User: The target is an EthD family reductase from Chloroflexota. Its site is a mostly helical surface with neighbouring loops and strands, and the binder is an antibody Fv.

Target: MHKLSILFESPENEQAFQLGWQKFLGLAEKMPGLRRETVSRVERVLFGKSEGELVLIHELLFDSKEALDAAMQSPEGQAAGTFLQSFTGGRVVLLLAEHMEAGAGDFRKNTLVTSPGASDAAANPGEPATTE

Starting binder: VH: QVQLTESGPGLVAPSQSLSITCTVSGFSLTSNEVHWVRQPPGKGLEWLVVIWQDGSADYNSALKSRLSISKDNSKSQVFLKMNSLQTDDTAMYYCARLDYKSYWGQGTTLTVSS VL: DIELTQSPATLSVTPGDSVSLSCRASQSLEIALHWYQQKSHESPRLLIKYATQLESGIPSRFSGSGSGTDFTLSINSVETEDFGMYFCQQNPWGRSTFGGGTKLEIK

Computed backbone of the complex, before any changes:
Amino acid sequence: MHKLSILFESPENEQAFQLGWQKFLGLAEKMPGLRRETVSRVERVLFGKSEGELVLIHELLFDSKEALDAAMQSPEGQAAGTFLQSFTGGRVVLLLAEHMEAGAGDFRKNTLVTSPGASDAAANPGEPATTE
Amino acid sequence: QVQLTESGPGLVAPSQSLSITCTVSGFSLTSNEVHWVRQPPGKGLEWLVVIWQDGSADYNSALKSRLSISKDNSKSQVFLKMNSLQTDDTAMYYCARLDYKSYWGQGTTLTVSS
Amino acid sequence: DIELTQSPATLSVTPGDSVSLSCRASQSLEIALHWYQQKSHESPRLLIKYATQLESGIPSRFSGSGSGTDFTLSINSVETEDFGMYFCQQNPWGRSTFGGGTKLEIK
């Protein structure tokens, strides 16, 4: 899967940001091929340096890079991208990334399987080293 | 200090191919995108293409069939190729970063003439 | 694709005049419209971002206004160093579009 990761910086006007973000949600959900979206509210920055204080992480997940590219080029994607810039005033970090994840059941096989009968479970780039 | 510098052939015959290079310093191509923009004499700016950190690209749809872009991260160089040149491809060619700050090269002139 | 239409194509003025340059978008940009200046034999320079925000180091005689589809760049009391080309630009998801430009020239 591939995703847009949208990292919002602390707004100067919280109420205006919330109204704008609600409108952005509506625009983003119209993007063709959107499979899943996630929202994370940042409570603390535990370690690391960043240019601005991050407060919200909004991710839009698609089946492939091609699906994501097509969504961004669509009329719906163009409207969403234009509005994202407008309501944030550019106080945002926008990332296009490959998305990889593992469930708790997948962790069971992290014993560094160099043993016989272990074909390299990490043969595919970006997959966890764990196997089931 | 961010710098971008274009270099190219200057004069090319019609129907041939353009190859121009953007050499960058003060930033890494693994962390930043690079755009190409052209300007015909006495006319406006036309955006051509962006190459992203991962080497993927988005092209101006009207020119996509004739454009290709690539880079060498270790040499800090971006390469633009345009095929099937015509006289109306005569322009100044710029490489740039167009994030929330803009950084532009000085440009390199291409003349397409027999 | 979003089209940007600038008018007039050429504007001839005397130093000291005040002027307004227009940019119209084929669909709403809200405030996501930026302005560039290009003097003769120079690379473009960002003047204004997000319709109204002056870039650092830009003289206060420059101002921007508008939202949606209609935008204006204003220069109060034009100086001789202001002559050149002016472009509007938009860039959703990092893909750029420029307007055709307005040439500001001495009368």

How do they meet?

Reply: All structures and binding effects here are computed, not measured. Binder residues carry HC or LC for heavy or light chain, unlabelled residues are the target's, and numbering is sequential along each chain.

LC Trp93 nestles among Leu4, Met31, Met72, Leu84 and Leu94, while the light-chain loops cover the stretch from Gly81 to Gly90. HC Asp54 forms a salt bridge with Lys65.

User: What do HC Ser56→Arg and LC Asn91→Ser do?

Reply: The serine hydrogen-bonds to Lys65, and the asparagine to Gln85 through both side chain and backbone. Predicted affinity decreases, and no reliable pose emerges. Arginine may repel Lys65, or the shorter serine may miss Gln85.

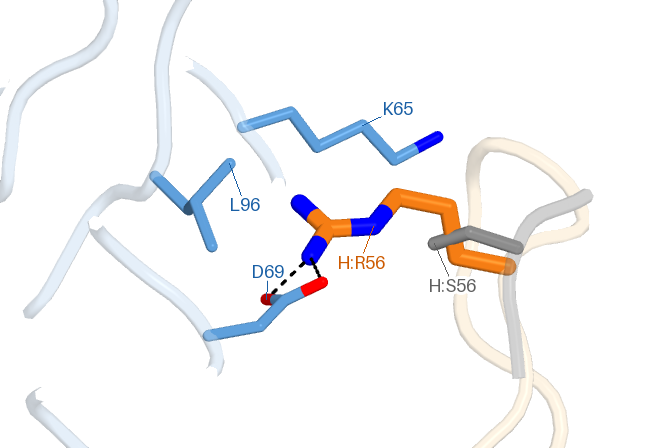
HC Ser56→Arg, with the old side chain gray, the new one orange, and target Lys65, Asp69 and Leu96 blue. These views use one predicted model apiece and draw its polar contacts as dashes; the text counts only contacts that most of the models share.

User: And LC His34→Leu with LC Arg95→Thr?

Reply: The originals only graze Gln85 and Gln73, respectively. Predicted affinity decreases sharply, leaving the binding geometry uncertain. Such light contacts don't explain the loss, though either residue might support loop shape.

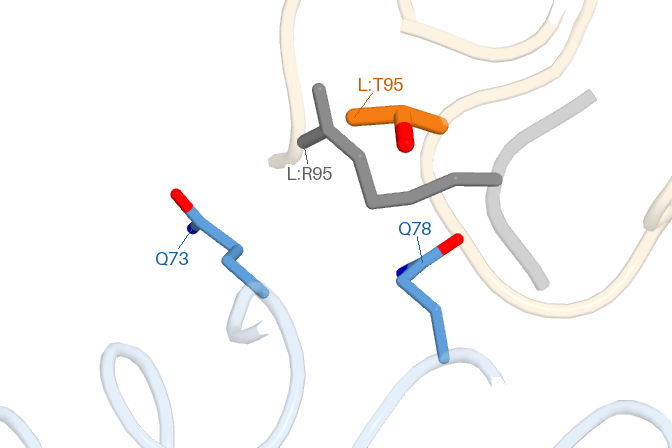
LC Arg95→Thr, overlaid on the earlier pose, with target Gln73 and Gln78.

User: How about HC Ser56→Trp with LC Glu30→Gln?

Reply: The serine bonds to Lys65; the glutamate pairs with Lys23 and lies against Phe83 and Ser86. Predicted affinity is about unchanged. Tryptophan covers Lys65, Glu66 and Asp69, and LC Arg95 meets Gln73. Glutamine keeps the packing without the salt bridge, and LC Tyr50 loses its hydrogen bond to Gly90. Gains and losses may cancel.

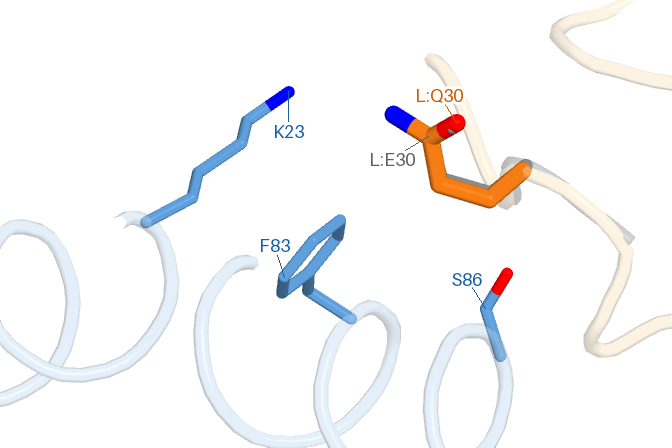
LC Glu30→Gln with target Lys23, Phe83 and Ser86.

User: What happens with LC Tyr50→Asn?

Reply: This CDR-L2 tyrosine rests against Gln85, Gly89 and Gly90, hydrogen-bonding to the Gly90 backbone. The mutation decreases predicted affinity, and the binder cannot be placed confidently. Glycines expose backbone that a flat ring probably covers better than a small amide.

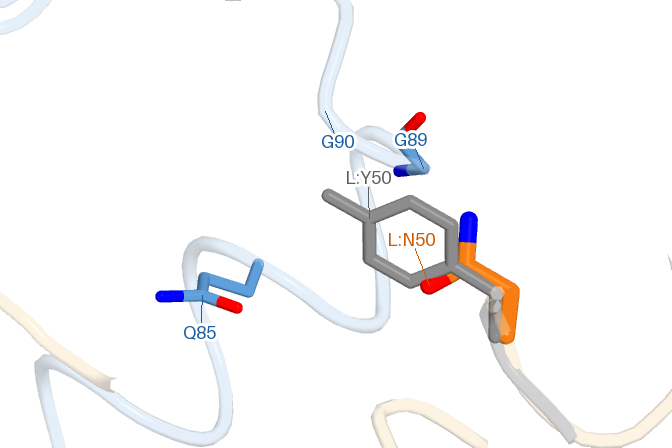
LC Tyr50→Asn, overlaid on the earlier pose, with target Gln85, Gly89 and Gly90.

User: And LC Leu29→Met?

Reply: The leucine, in CDR-L1, leans on Thr82. Predicted affinity holds about level. Methionine gives up that packing while its backbone bonds to Ser86, apparently an even trade. The starting design remains the running best.

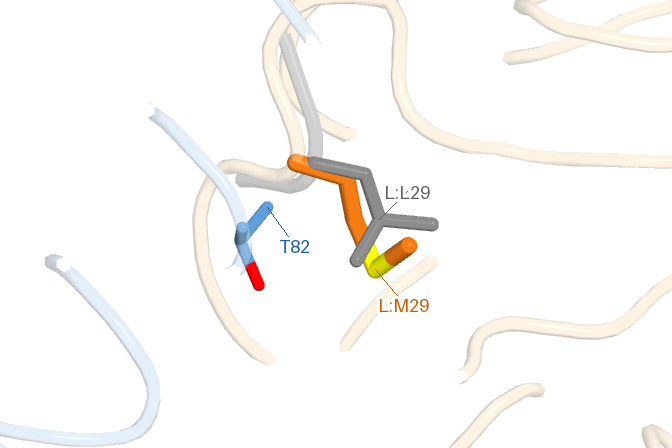
LC Leu29→Met with target Thr82.

User: What does LC Pro92→Val do?

Reply: The proline, in CDR-L3, sits against Gly81. Predicted affinity increases, making this the running best. Valine reaches both Gly81 and Thr82, LC Glu30 also meets Thr82, and LC Trp93 gains a hydrogen bond to the Met72 backbone. The branched side chain probably fits the helix better, outweighing the loss of LC Ala32 packing against Ser86, the LC Tyr50 bond to Gly90 and the LC Asn91 backbone bond to Gln85.

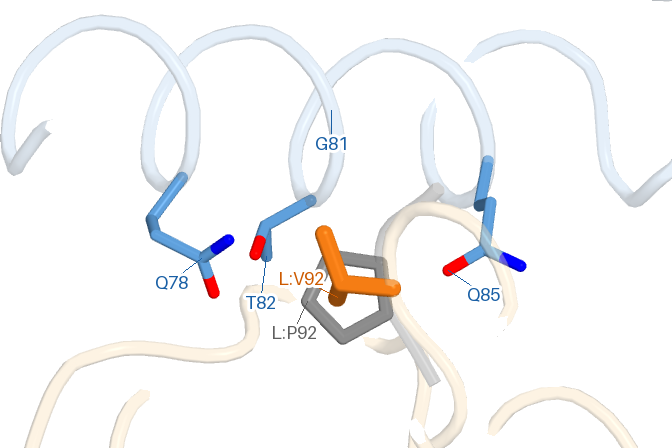
LC Pro92→Val with target Gln78, Gly81, Thr82 and Gln85.

User: From there, what about LC Ser28→Thr with LC Ile31→Tyr?

Reply: The serine brushes Thr82; the isoleucine contacts Ser86 and bonds to it through its own backbone. There is no appreciable change in predicted affinity, so neither mutation is kept. Both replacements repeat the old contacts, suggesting that the extra bulk finds nothing useful.

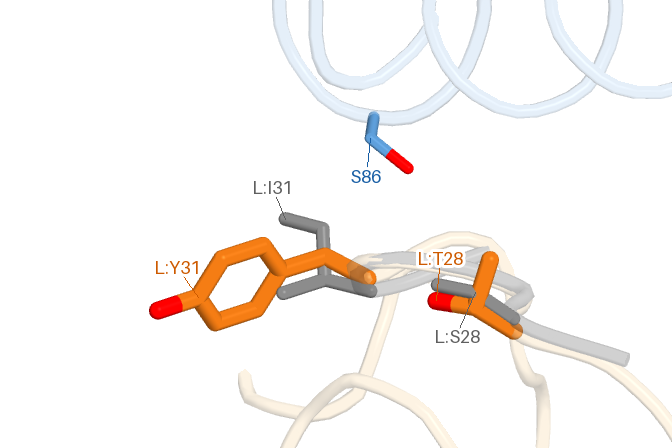
LC Ile31→Tyr and LC Ser28→Thr with target Ser86.

User: What comes of LC Tyr50→Arg with LC Arg95→Ser?

Reply: The tyrosine covers Gln85, Gly89 and Gly90, while the arginine only skims Gln73. A large decrease in predicted affinity follows, with no dependable pose. Both positions also changed in earlier designs that lost ground, so losing the ring, the arginine or both could be responsible.

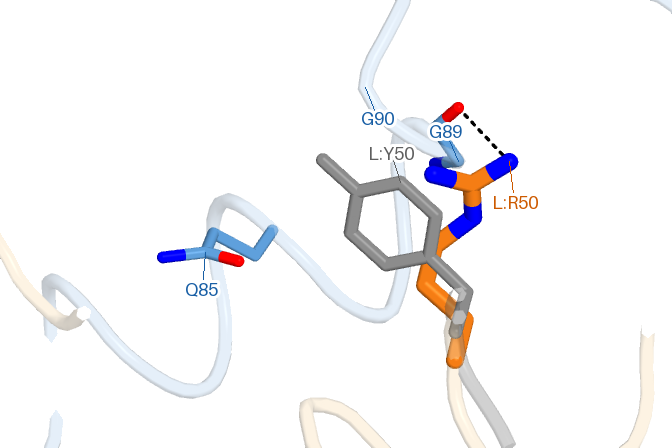
LC Tyr50→Arg with target Gln85, Gly89 and Gly90.

User: And HC Asp54→Asn with LC Glu30→Arg?

Reply: The aspartate pairs with Lys65, and the glutamate lies along Thr82, Phe83 and Ser86. This design decreases predicted affinity. Asparagine makes no lasting contact, while arginine retains Phe83 and Ser86 but brings positive charge near Lys23. Both changes plausibly suit the target's lysines less well, though their shares are unknown.

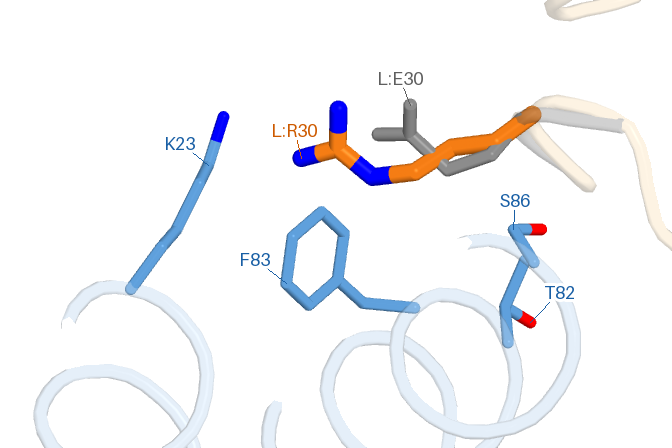
LC Glu30→Arg with target Lys23, Thr82, Phe83 and Ser86.

User: How do LC Ser28→Gly and LC Leu29→Val fare?

Reply: In the running best, the serine just reaches Thr82 and the leucine's backbone bonds to Ser86. Together the mutations decrease predicted affinity. Both contacts survive, valine adds packing against Thr82, and LC Asn91 regains its backbone bond to Gln85, so the contacts don't explain the result. Glycine may make the loop too flexible.

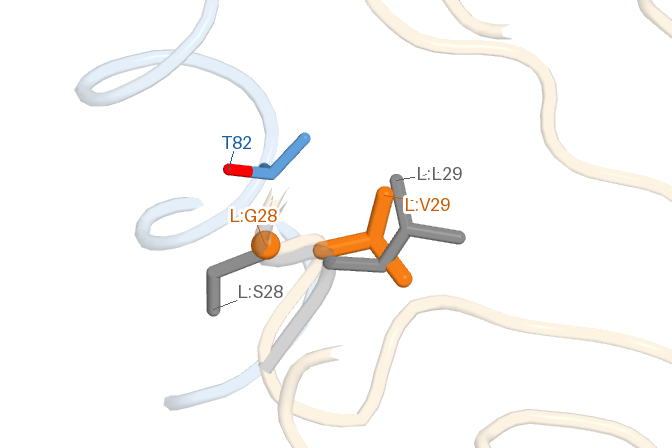
LC Leu29→Val and LC Ser28→Gly with target Thr82.

User: What about LC Glu30→Asn with LC Ile31→Gln?

Reply: The glutamate spans Thr82, Phe83 and Ser86, and the isoleucine meets Ser86 with side chain and backbone. Predicted affinity stays much the same, and neither is carried forward. Asparagine hydrogen-bonds to Thr82 and still touches Phe83, while glutamine keeps only the backbone bond. The new hydrogen bond may offset the lost packing.

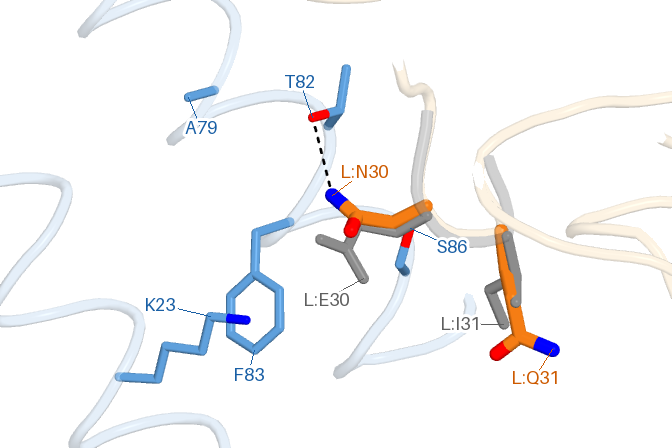
LC Glu30→Asn and LC Ile31→Gln with target Lys23, Ala79, Thr82, Phe83 and Ser86.

User: And LC Ala32→Phe?

Reply: This CDR-L1 alanine sits against Gln85, its backbone bonded to Ser86. Predicted affinity decreases steeply, and the pose becomes uncertain. The ring is probably too large for the space against the helix.

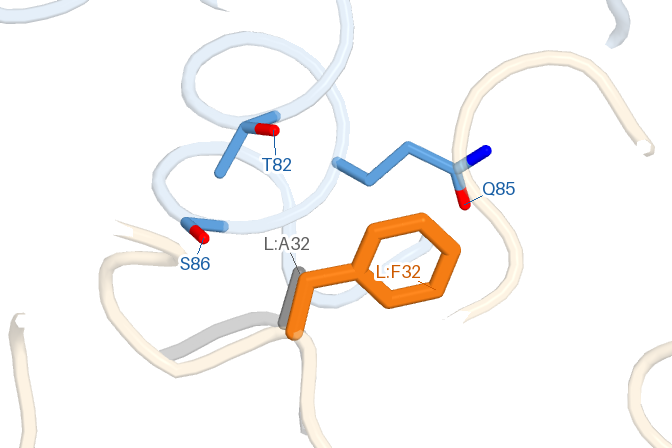
LC Ala32→Phe with target Thr82, Gln85 and Ser86.

User: What do LC Gln53→Glu and LC Val92→Pro do?

Reply: The glutamine lightly touches Gly89, and the valine covers Gly81 and Thr82. The result is a decrease in predicted affinity. Glutamate finds no stable partner, and proline reaches only Gly81. LC Glu30 loses Thr82 and LC Ala32 loses Gln85, although LC Asn91 recovers its backbone bond and LC Trp93 meets Ala80. This agrees with the earlier preference for valine, but the new charge may contribute too.

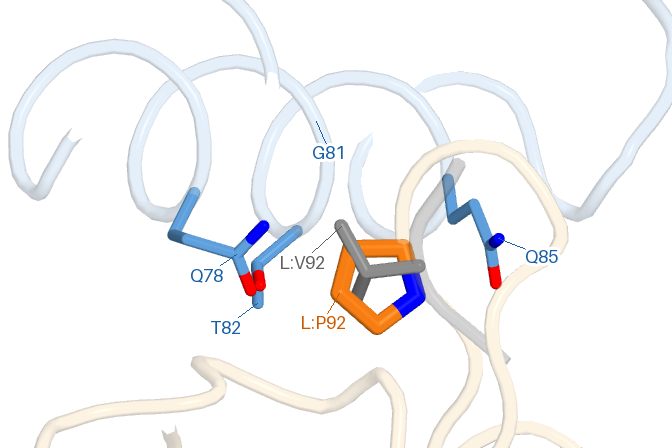
LC Val92→Pro with target Gln78, Gly81, Thr82 and Gln85.

User: How about HC Tyr100→Arg with LC Ala32→Val?

Reply: The tyrosine, in CDR-H3, has no consistent contact with the target; the alanine touches Gln85 and bonds to Ser86. Predicted affinity increases greatly, and this design becomes the running best. Arginine forms a salt bridge with Glu9 and a hydrogen bond to the backbone of the target's Val92. The new valine fits against Thr82, Gln85 and Ser86. LC Asn91 and LC Trp93 gain backbone bonds to Gln85, while LC Leu29 loses its bond to Ser86 and LC Trp93 its packing against Gly77.

Arginine probably adds a charged anchor, and valine may fill a space too tight for phenylalanine, but neither can be credited alone.

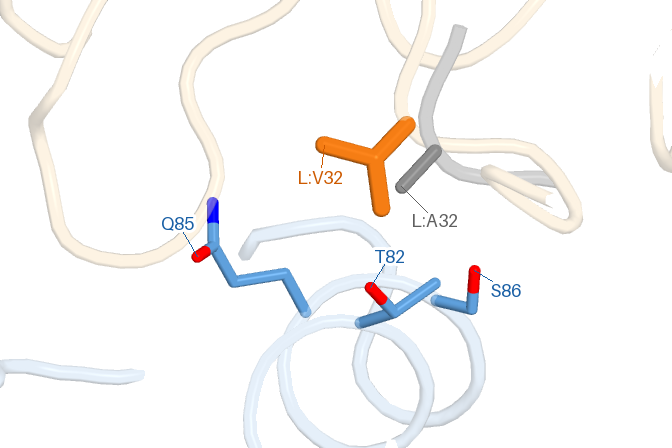
LC Ala32→Val with target Thr82, Gln85 and Ser86.

User: From there, what about HC Ser102→Asp with LC Ile31→Thr?

Reply: The serine, also in CDR-H3, makes no lasting target contact, while the isoleucine has its packing and backbone bond at Ser86. The pair increases predicted affinity, and both join the running best. Threonine keeps the backbone bond and replaces the packing with a second hydrogen bond to Ser86, plausibly a better match for that small polar residue. Aspartate has no steady partner either, so any contribution from it is likely indirect.

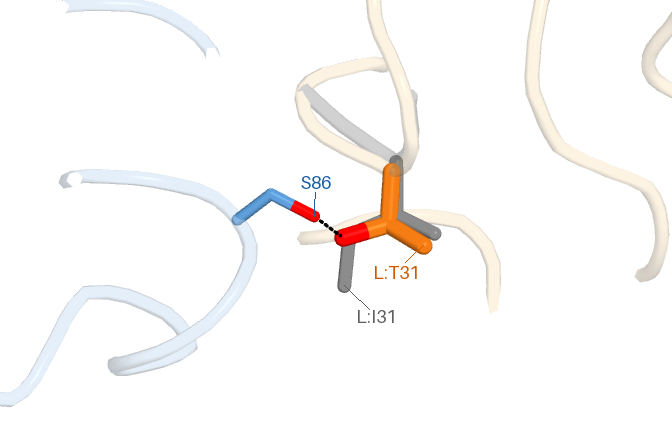
LC Ile31→Thr with target Ser86.

User: And LC Leu29→Lys with LC Glu30→Ala?

Reply: The leucine now only grazes Thr82, whereas the glutamate lies across Thr82, Phe83 and Ser86. Predicted affinity decreases sharply. Lysine likewise grazes Thr82, and alanine hardly reaches Ser86. Hydrogen bonds also disappear between HC Arg100 and Gly90, the LC Asn91 backbone and Gln85, and LC Trp93 and Met72. Removing the glutamate's packing may loosen the wider interface, though the lysine could share the blame.

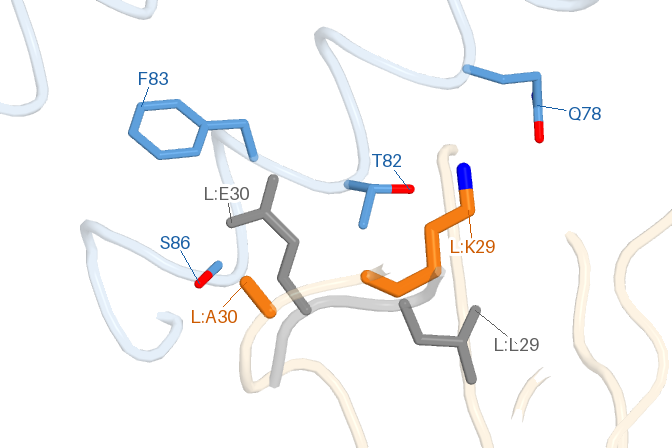
LC Glu30→Ala and LC Leu29→Lys with target Gln78, Thr82, Phe83 and Ser86.

User: Which design is best overall, and what does this target want?

Reply: The best carries HC Tyr100→Arg, HC Ser102→Asp, LC Ile31→Thr, LC Ala32→Val and LC Pro92→Val. Its predicted affinity is far above the starting design's, and its interface is modelled with confidence.

Best design: VH: QVQLTESGPGLVAPSQSLSITCTVSGFSLTSNEVHWVRQPPGKGLEWLVVIWQDGSADYNSALKSRLSISKDNSKSQVFLKMNSLQTDDTAMYYCARLDRKDYWGQGTTLTVSS VL: DIELTQSPATLSVTPGDSVSLSCRASQSLETVLHWYQQKSHESPRLLIKYATQLESGIPSRFSGSGSGTDFTLSINSVETEDFGMYFCQQNVWGRSTFGGGTKLEIK

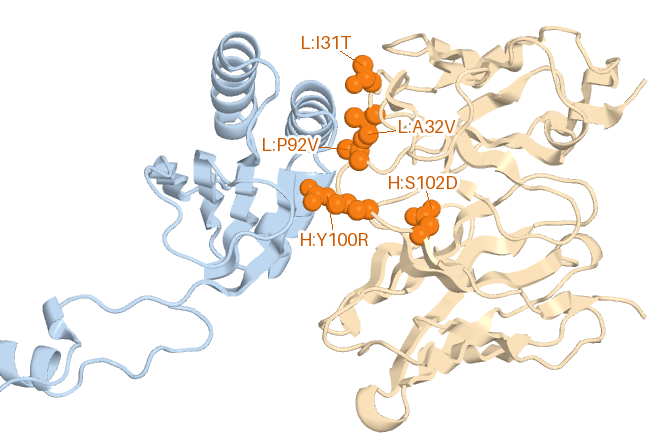
The whole final complex, with the target pale blue, the binder pale orange, and side chains that differ from the start as orange spheres.

The predictions favor a close fit along the helix from Gly81 to Ser86: compact valines at LC 32 and LC 92, and hydrogen bonds from LC Thr31 to Ser86 and LC Asn91 to Gln85. LC 30 appears to need a side chain that reaches Phe83; glutamate serves, and glutamine and asparagine are tolerated in paired mutations. LC Tyr50 lays a ring over Gly89 and Gly90, beside the LC Gln53 bond to the Gly89 backbone. LC Trp93 fills the hydrophobic patch of Leu4, Met72, Leu84 and Leu94, though no design tests replacing it.

They also favor complementary charges, with HC Asp54 facing Lys65 and HC Arg100 pairing with Glu9 and Glu51 while bonding to the target's backbone at Gly90 and Val92.

They disfavor a bulky ring at LC 32 and loss of the ring at LC 50. On the less certain evidence of paired mutations, they also disfavor positive charge near Lys23 or Lys65, alanine at LC 30, and replacing LC Arg95.